The target is a PaaI family thioesterase from Micrococcus. Its binding site combines a loop near the N-terminus, a β-strand and a loop toward the C-terminus.

Target sequence: RAPPPAVTAAVAPGARFAPKPELANPSGAVHGGAMTLRAVVAAQAAMPDRELYDVQAVRVVFTRPGHGEMVALTRVRHAGRSLRLVDVDLVPVGEDGAPIAEKPMVQVQVTFRAAR

Starting nanobody, numbered sequentially rather than by an antibody scheme: QVQLVESGGGVVQTGDSLMLSCTVSGHMFSKKTIGWFRQTPRKQREFVAAINAGGDSTIYGNSVKGRFTVSRDNAKNMVYLRMNSLKPEDTAVYFCAVSPLANYVSPKPKHYDYWGQGTQVTVSS

The predicted pose of the binder on its target:
Amino acid sequence: RAPPPAVTAAVAPGARFAPKPELANPSGAVHGGAMTLRAVVAAQAAMPDRELYDVQAVRVVFTRPGHGEMVALTRVRHAGRSLRLVDVDLVPVGEDGAPIAEKPMVQVQVTFRAAR
Amino acid sequence: QVQLVESGGGVVQTGDSLMLSCTVSGHMFSKKTIGWFRQTPRKQREFVAAINAGGDSTIYGNSVKGRFTVSRDNAKNMVYLRMNSLKPEDTAVYFCAVSPLANYVSPKPKHYDYWGQGTQVTVSS
């Protein structure tokens, strides 16, 4: 007999991104700028006091073309008073809707600096 | 240098409740997903529950859904597993584990990079 369905991984609903057609080229691949912007937004959302910090730098690596629904997975590397470092991977979803964390399409590192 | 220490295990009767605690060292606790797993000698490690950094996303293993509740207190660097309506089948060593990810709750052990030593829970008939 088939085993019961496996438990599905989850993210908060705001971490999902479904591209609008105008954000993609004719082959369906989402433009890098749109993916980068969404990753920065996800990085900001990982910081409850984000209004006290400015984006100082963004480093982006494009590893796969972005198609369809994607999910922002967030890793806070450092959270000091003057400096915050947040990594975001944009990943595809599998057939069960769960993020495929091992196959990033875009990897973004965001550096935040205290506003004053 | 993350250390996790589970506590609260023991011997209880069928139908009892028990609360496990996991203390997680490090100033980044509030930014990381925490999971609970359990292991018996005869079975593969089983996913129990996980909770994201913010506490607003949780998932549960099918065998514990409705009976167990995971919660966290970020001010105390603690995660809790409240276990109600315990059954002999819940007898296991329970482990807490930490993921580097803030917003992704996963049932897969490979997504967790640091693990506690475990605490024994034994449920008698």
């Amino acid at each position: 007999r088939a085993p019961p369905p496996a438990v599905t991984a989850a993210v908060a609903p705001g971490a999902r991104f479904a591209p609008k057609p105008e954000l993609a080229n004719p082959s369906g691949a989402v433009h890098g700028g749109a993916m980068t912007l969404r990753a920065v937004v996800a990085a900001q959302a990982a910081m409850p006091d984000r209004e006290l910090y400015d984006v100082q730098a963004v480093r982006v690596v494009f590893t796969r073309p972005g198609h369809g629904e994607m999910v922002a997975l967030t890793r806070v590397r450092h959270a000091g008073r003057s400096l915050r470092l947040v990594d975001v991977d944009l990943v595809p979803v599998g057939e069960d809707g769960a993020p495929i964390a091992e196959k990033p399409m875009v990897q973004v590192q965001v550096t935040f600096r205290a506003a004053r | 240098q993350v250390q996790l220490v589970e506590s609260g295990g023991g011997v209880v009767q069928t139908g009892d409740s028990l609360m496990l605690s996991c203390t997680v060292s490090g100033h980044m606790f509030s930014k990381k997903t925490i999971g609970w797993f359990r292991q018996t000698p005869r079975k593969q490690r089983e996913f129990v529950a996980a909770i994201n950094a913010g506490g607003d996303s949780t998932i549960y293993g099918n065998s514990v859904k409705g009976r167990f509740t995971v919660s966290r207190d970020n001010a105390k660097n603690m995660v809790y597993l409240r276990m109600n309506s315990l059954k002999p089948e819940d007898t296991a060593v329970y482990f807490c584990a930490v993921s580097p990810l803030a917003n992704y709750v996963s049932p897969k052990p490979k997504h967790y990079d640091y693990w506690g030593q475990g605490t024994q829970v034994t449920v008698s008939s």

All structures are models, and every outcome is a prediction, not a measurement.

The starting design is the current lead. Its CDR3 hydrogen-bonds to the target strand at Ala72 and Thr74 and to the N-terminal loop at Ala10, while CDR1 rests against target Val76, His78 and Ala79.

With Met28Ile and Lys110Ile, computed binding goes down. In CDR1, Ile28 keeps only target Ala79 of methionine's partners. In CDR3, Ile110 has no charge to sustain the salt bridge to target Glu102. Either loss could matter.

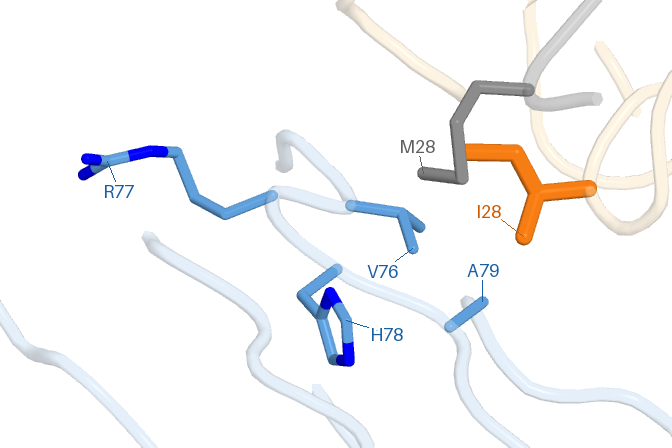
Met28Ile beside target Val76 to Ala79, with the old side chain gray, the new one orange and target residues blue. Dashes in these pictures mark polar contacts in a single prediction; the description keeps to bonds found in a majority of the models.

Asp56His with Ser57Thr, both in CDR2, is predicted to bind better and becomes the current lead. Position 56 has no stable contact before or after. Thr57 grazes target Ala10 to Pro13, where serine brushed Ala10 and Val11. Such faint contacts do not explain the gain.

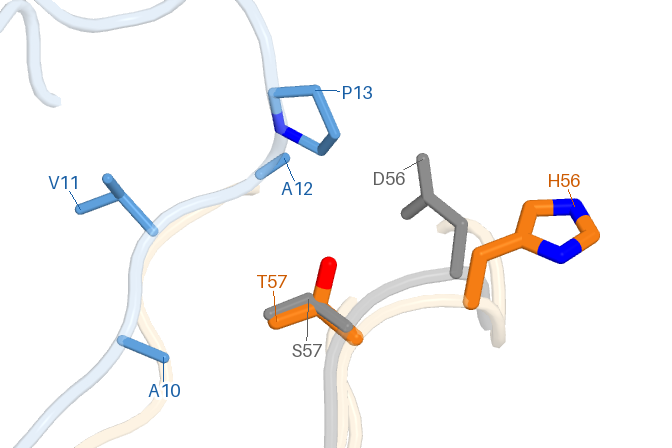
Ser57Thr and Asp56His with target Ala10 to Pro13.

The CDR3 pair Pro107Leu and His111Met underperforms in silico. Proline lay against target Val7 and Ala9; leucine instead meets Thr8 and forms a backbone hydrogen bond there. Framework Phe47 and Asn62 lose their hold on target Val7 and Pro5, suggesting that this loop sits differently. Met111 also gives up histidine's hydrogen bond to target Glu102.

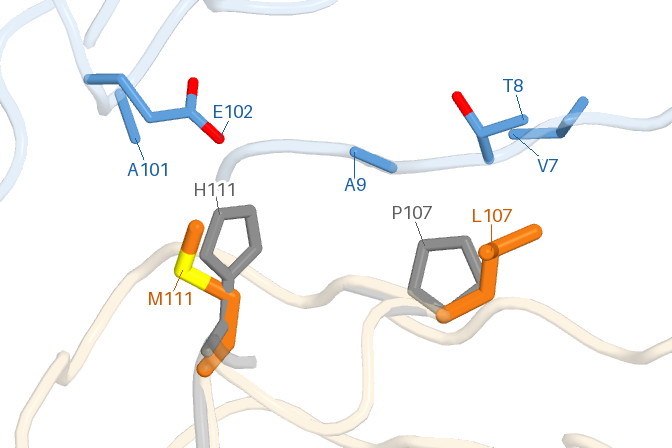
Pro107Leu and His111Met with target Val7 to Ala9, Ala101 and Glu102.

Thr57Ile with Ser106Asn is strongly disfavored by the calculation, and no reliable binding mode emerges. Both original residues only skim the target's N-terminal loop, with CDR3 Ser106 near Ala9. Larger side chains may crowd it, but the cause is unclear.

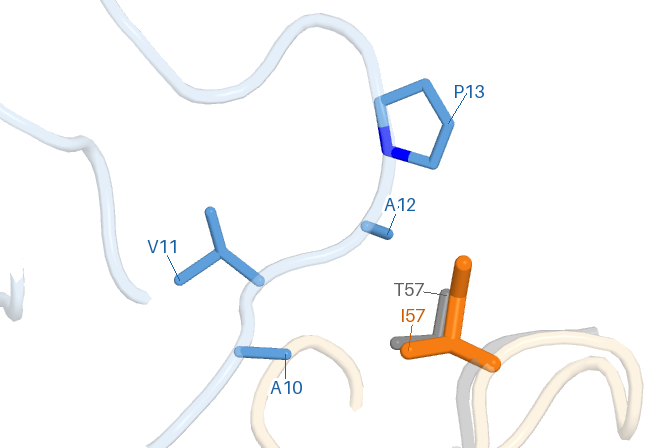
Thr57Ile laid onto the earlier design's pose, by target Ala10 to Pro13.

Met28Asn and Ala102Ser leave computed binding about level, so the current lead stands. Polar Asn28 only brushes target Val76 to Ala79, which methionine covered. In CDR3, Ser102 keeps the backbone bond to target Thr74 and adds hydrogen bonds to it. Loss and gain may cancel.

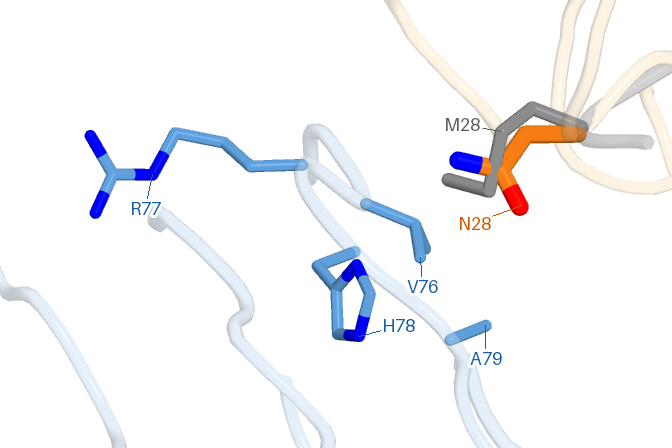
Met28Asn beside target Val76 to Ala79.

The design carrying Leu101Ala and Asn103Tyr in CDR3 is predicted to bind far worse and cannot be placed with confidence. Alanine removes most of the side chain that lay on target Leu73. Asn103 hydrogen-bonded to target Ala12, Ala72 and Thr74, an arrangement a bulky ring is unlikely to reproduce.

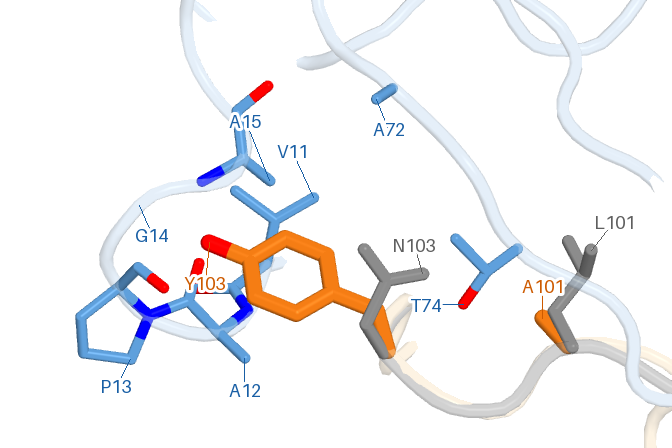
Asn103Tyr and Leu101Ala laid onto the earlier design's pose, among target Val11 to Ala15, Ala72 and Thr74.

Computed binding falls sharply with Pro100Leu and Pro107Tyr, again leaving the docking uncertain. Pro100 rested on target Arg75, and Pro107 on target Val7 and Ala9. Proline restricts the backbone, so replacing both may loosen the shape of CDR3.

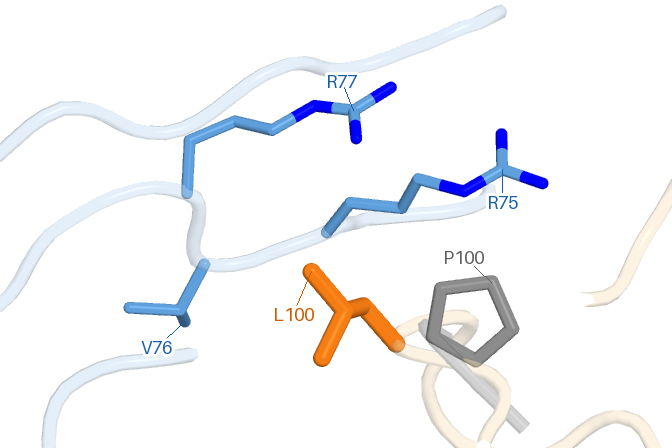
Pro100Leu beside target Arg75, Val76 and Arg77.

Asn52Leu with Tyr104Trp is computed to be unfavorable. CDR2 Leu52 sits against target Ala12, which asparagine hardly reached. CDR3 Trp104 keeps tyrosine's contacts with target Ala9, Val11, Leu73 and Pro99 and adds Ala101. The contacts do not account for the decline; touching more of the target is no guarantee of a better predicted fit.

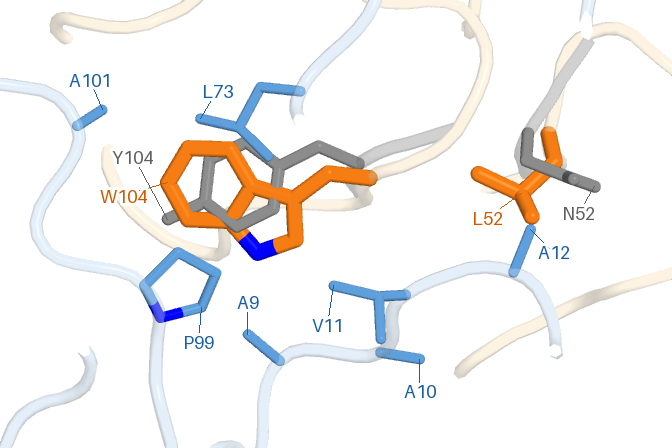
Tyr104Trp and Asn52Leu with target Ala9 to Ala12, Leu73, Pro99 and Ala101.

Met28Leu with Leu101Trp outperforms in silico and takes over as the current lead. Leu28 retains target Val76 to His78 but lets go of Ala79. Trp101 spans target Leu73, Thr74 and Arg75, where leucine covered only Leu73. Its broad ring plausibly suits the strand's surface, though the two mutations are not tested apart. Binder Asn103 loses its backbone bond to target Ala12.

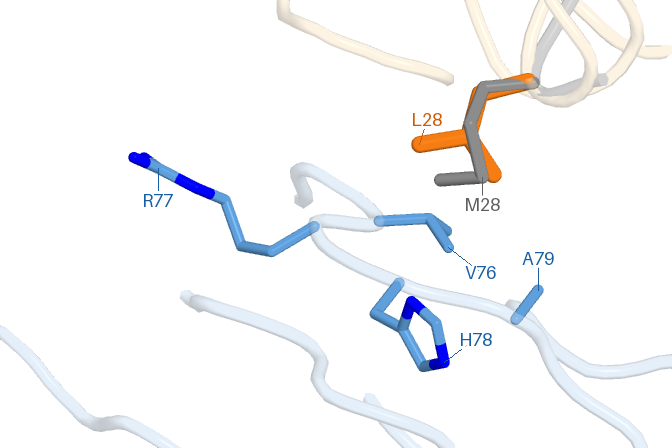
Met28Leu beside target Val76 to Ala79.

Leu28Phe with Pro100Ile underperforms by a wide margin in silico. Phe28 keeps target Val76 and trades Arg77 and His78 for Ala79. Ile100 still meets target Arg75 but lacks proline's rigidity. Binder Lys31 leaves target Val76, and binder His111 loses its bond to target Glu102, although binder Lys108 gains a salt bridge there.

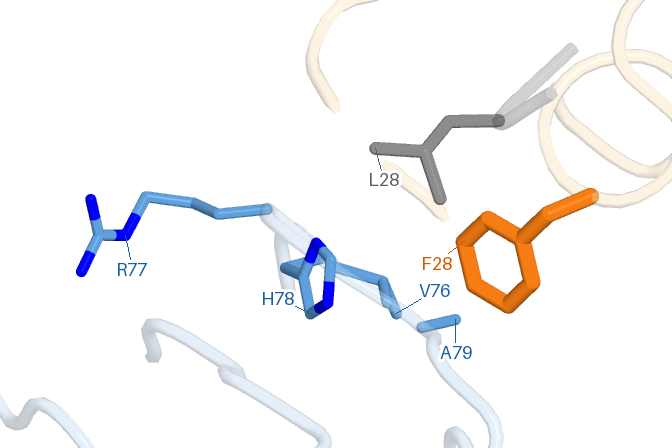
Leu28Phe beside target Val76 to Ala79.

Pairing Pro100Ile with Pro107Glu is also heavily disfavored by the calculation. Ile100 stays on target Arg75, while Glu107 moves from target Val7 and Ala9 to Thr8. The framework contacts with target Val7 and Pro5 vanish, as they did with Leu107, which suggests that Pro107 helps position this loop.

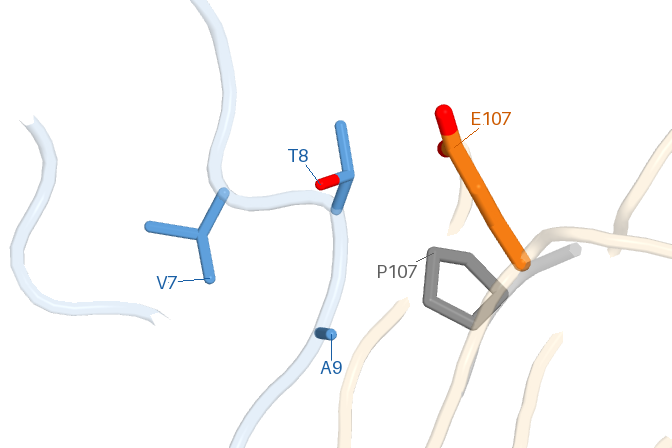
Pro107Glu beside target Val7 to Ala9.

Lys31Leu and Thr57Val make little difference to predicted binding and are not kept. CDR1 Leu31 adds target Pro48 to lysine's contact with Val76, and Val57 shifts from target Ala10 to Ala12. Both positions appear to tolerate these nonpolar side chains.

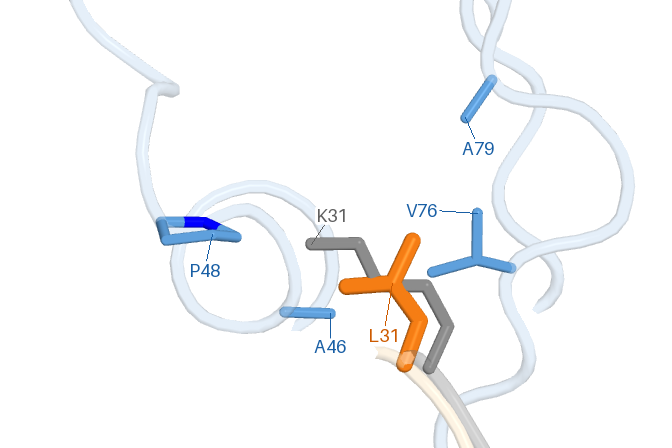
Lys31Leu with target Ala46, Pro48, Val76 and Ala79.

With Ile59Val and Tyr104Arg, computed binding drops steeply and the model finds no convincing placement. CDR2 Ile59 only skimmed target Val7 to Ala10, whereas Tyr104 nestled among target Ala9, Leu73, Pro99 and Ala101. Putting a charge in that nonpolar patch is the likelier cause.

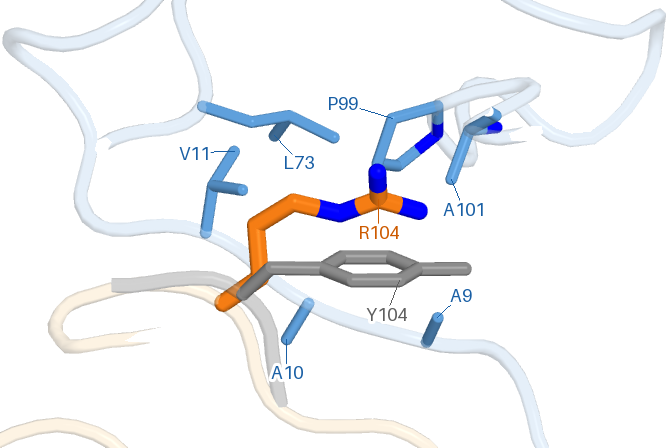
Tyr104Arg laid onto the earlier design's pose, among target Ala9 to Val11, Leu73, Pro99 and Ala101.

Leu28Trp with Pro100Leu is predicted to bind much worse. Like phenylalanine, Trp28 trades target Arg77 and His78 for Ala79. Leu100 slides from target Arg75 to Val76, forming a backbone bond. New salt bridges appear, but binder Lys110 loses its own to target Glu102, and binder Lys31 and Thr57 lose their packing. Every design that replaces Pro100 fares much worse in the calculation, so the ring at 28 may not be responsible.

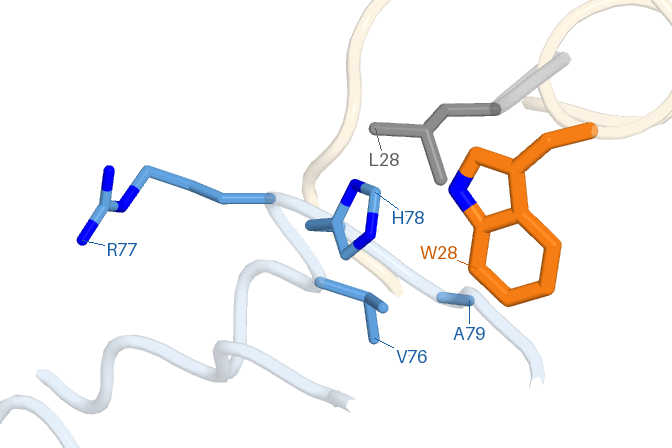
Leu28Trp beside target Val76 to Ala79.

Lys31Phe with Ala102Arg is favored by the calculation and becomes the current lead. Phe31 extends lysine's contact with target Val76 to Ala79, which binder Leu28 also regains. Arg102 preserves the backbone bond to target Thr74, adds another hydrogen bond to it and reaches target Ala46. Either the wider nonpolar coverage or the added bond could contribute.

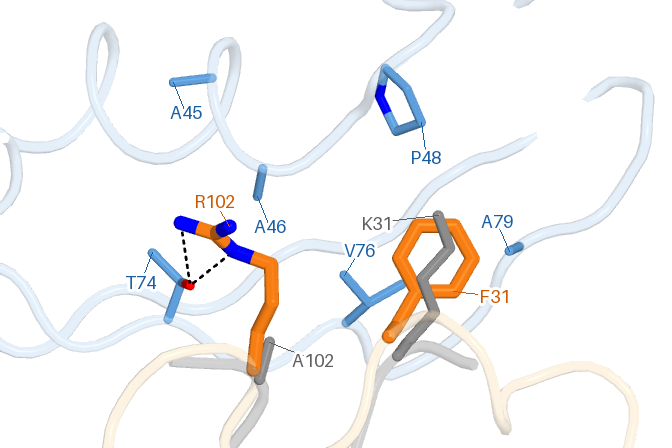
Lys31Phe and Ala102Arg with target Ala46, Pro48, Thr74, Val76 and Ala79.

This design is the best overall. It carries Met28Leu, Lys31Phe, Asp56His, Ser57Thr, Leu101Trp and Ala102Arg, has a confidently modeled interface and is predicted to bind far better than the start.

Final sequence: QVQLVESGGGVVQTGDSLMLSCTVSGHLFSFKTIGWFRQTPRKQREFVAAINAGGHTTIYGNSVKGRFTVSRDNAKNMVYLRMNSLKPEDTAVYFCAVSPWRNYVSPKPKHYDYWGQGTQVTVSS

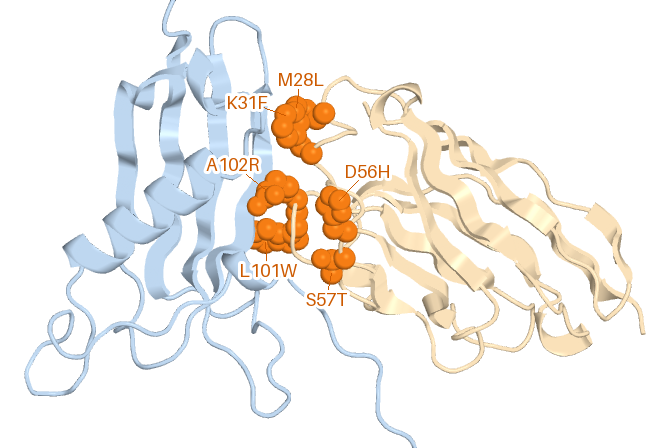
The final complex, with the target pale blue, the binder pale orange and side chains that differ from the start as orange spheres.

Because mutations come in pairs, preferences at single positions remain inferences. The predictions favor a CDR3 that bonds along the target strand and keeps both Pro100 and Pro107. Within it, they favor Trp101 across target Leu73 to Arg75, Arg102 and Asn103 hydrogen-bonding to target Thr74, and Tyr104 in the nonpolar patch around target Leu73 and Pro99. The binder's Val105 backbone holds target Ala10, while its Lys110 and His111 supply polar partners for target Glu102. CDR1 does best with nonpolar Leu28 and Phe31 over target Val76 to Ala79, and CDR2 with His56 and a small residue such as threonine at 57.

The calculation disfavors designs that replace either proline, put charge or extra bulk at 104, pair a small residue at 101 with a ring at 103, or remove the polar side chains facing target Glu102.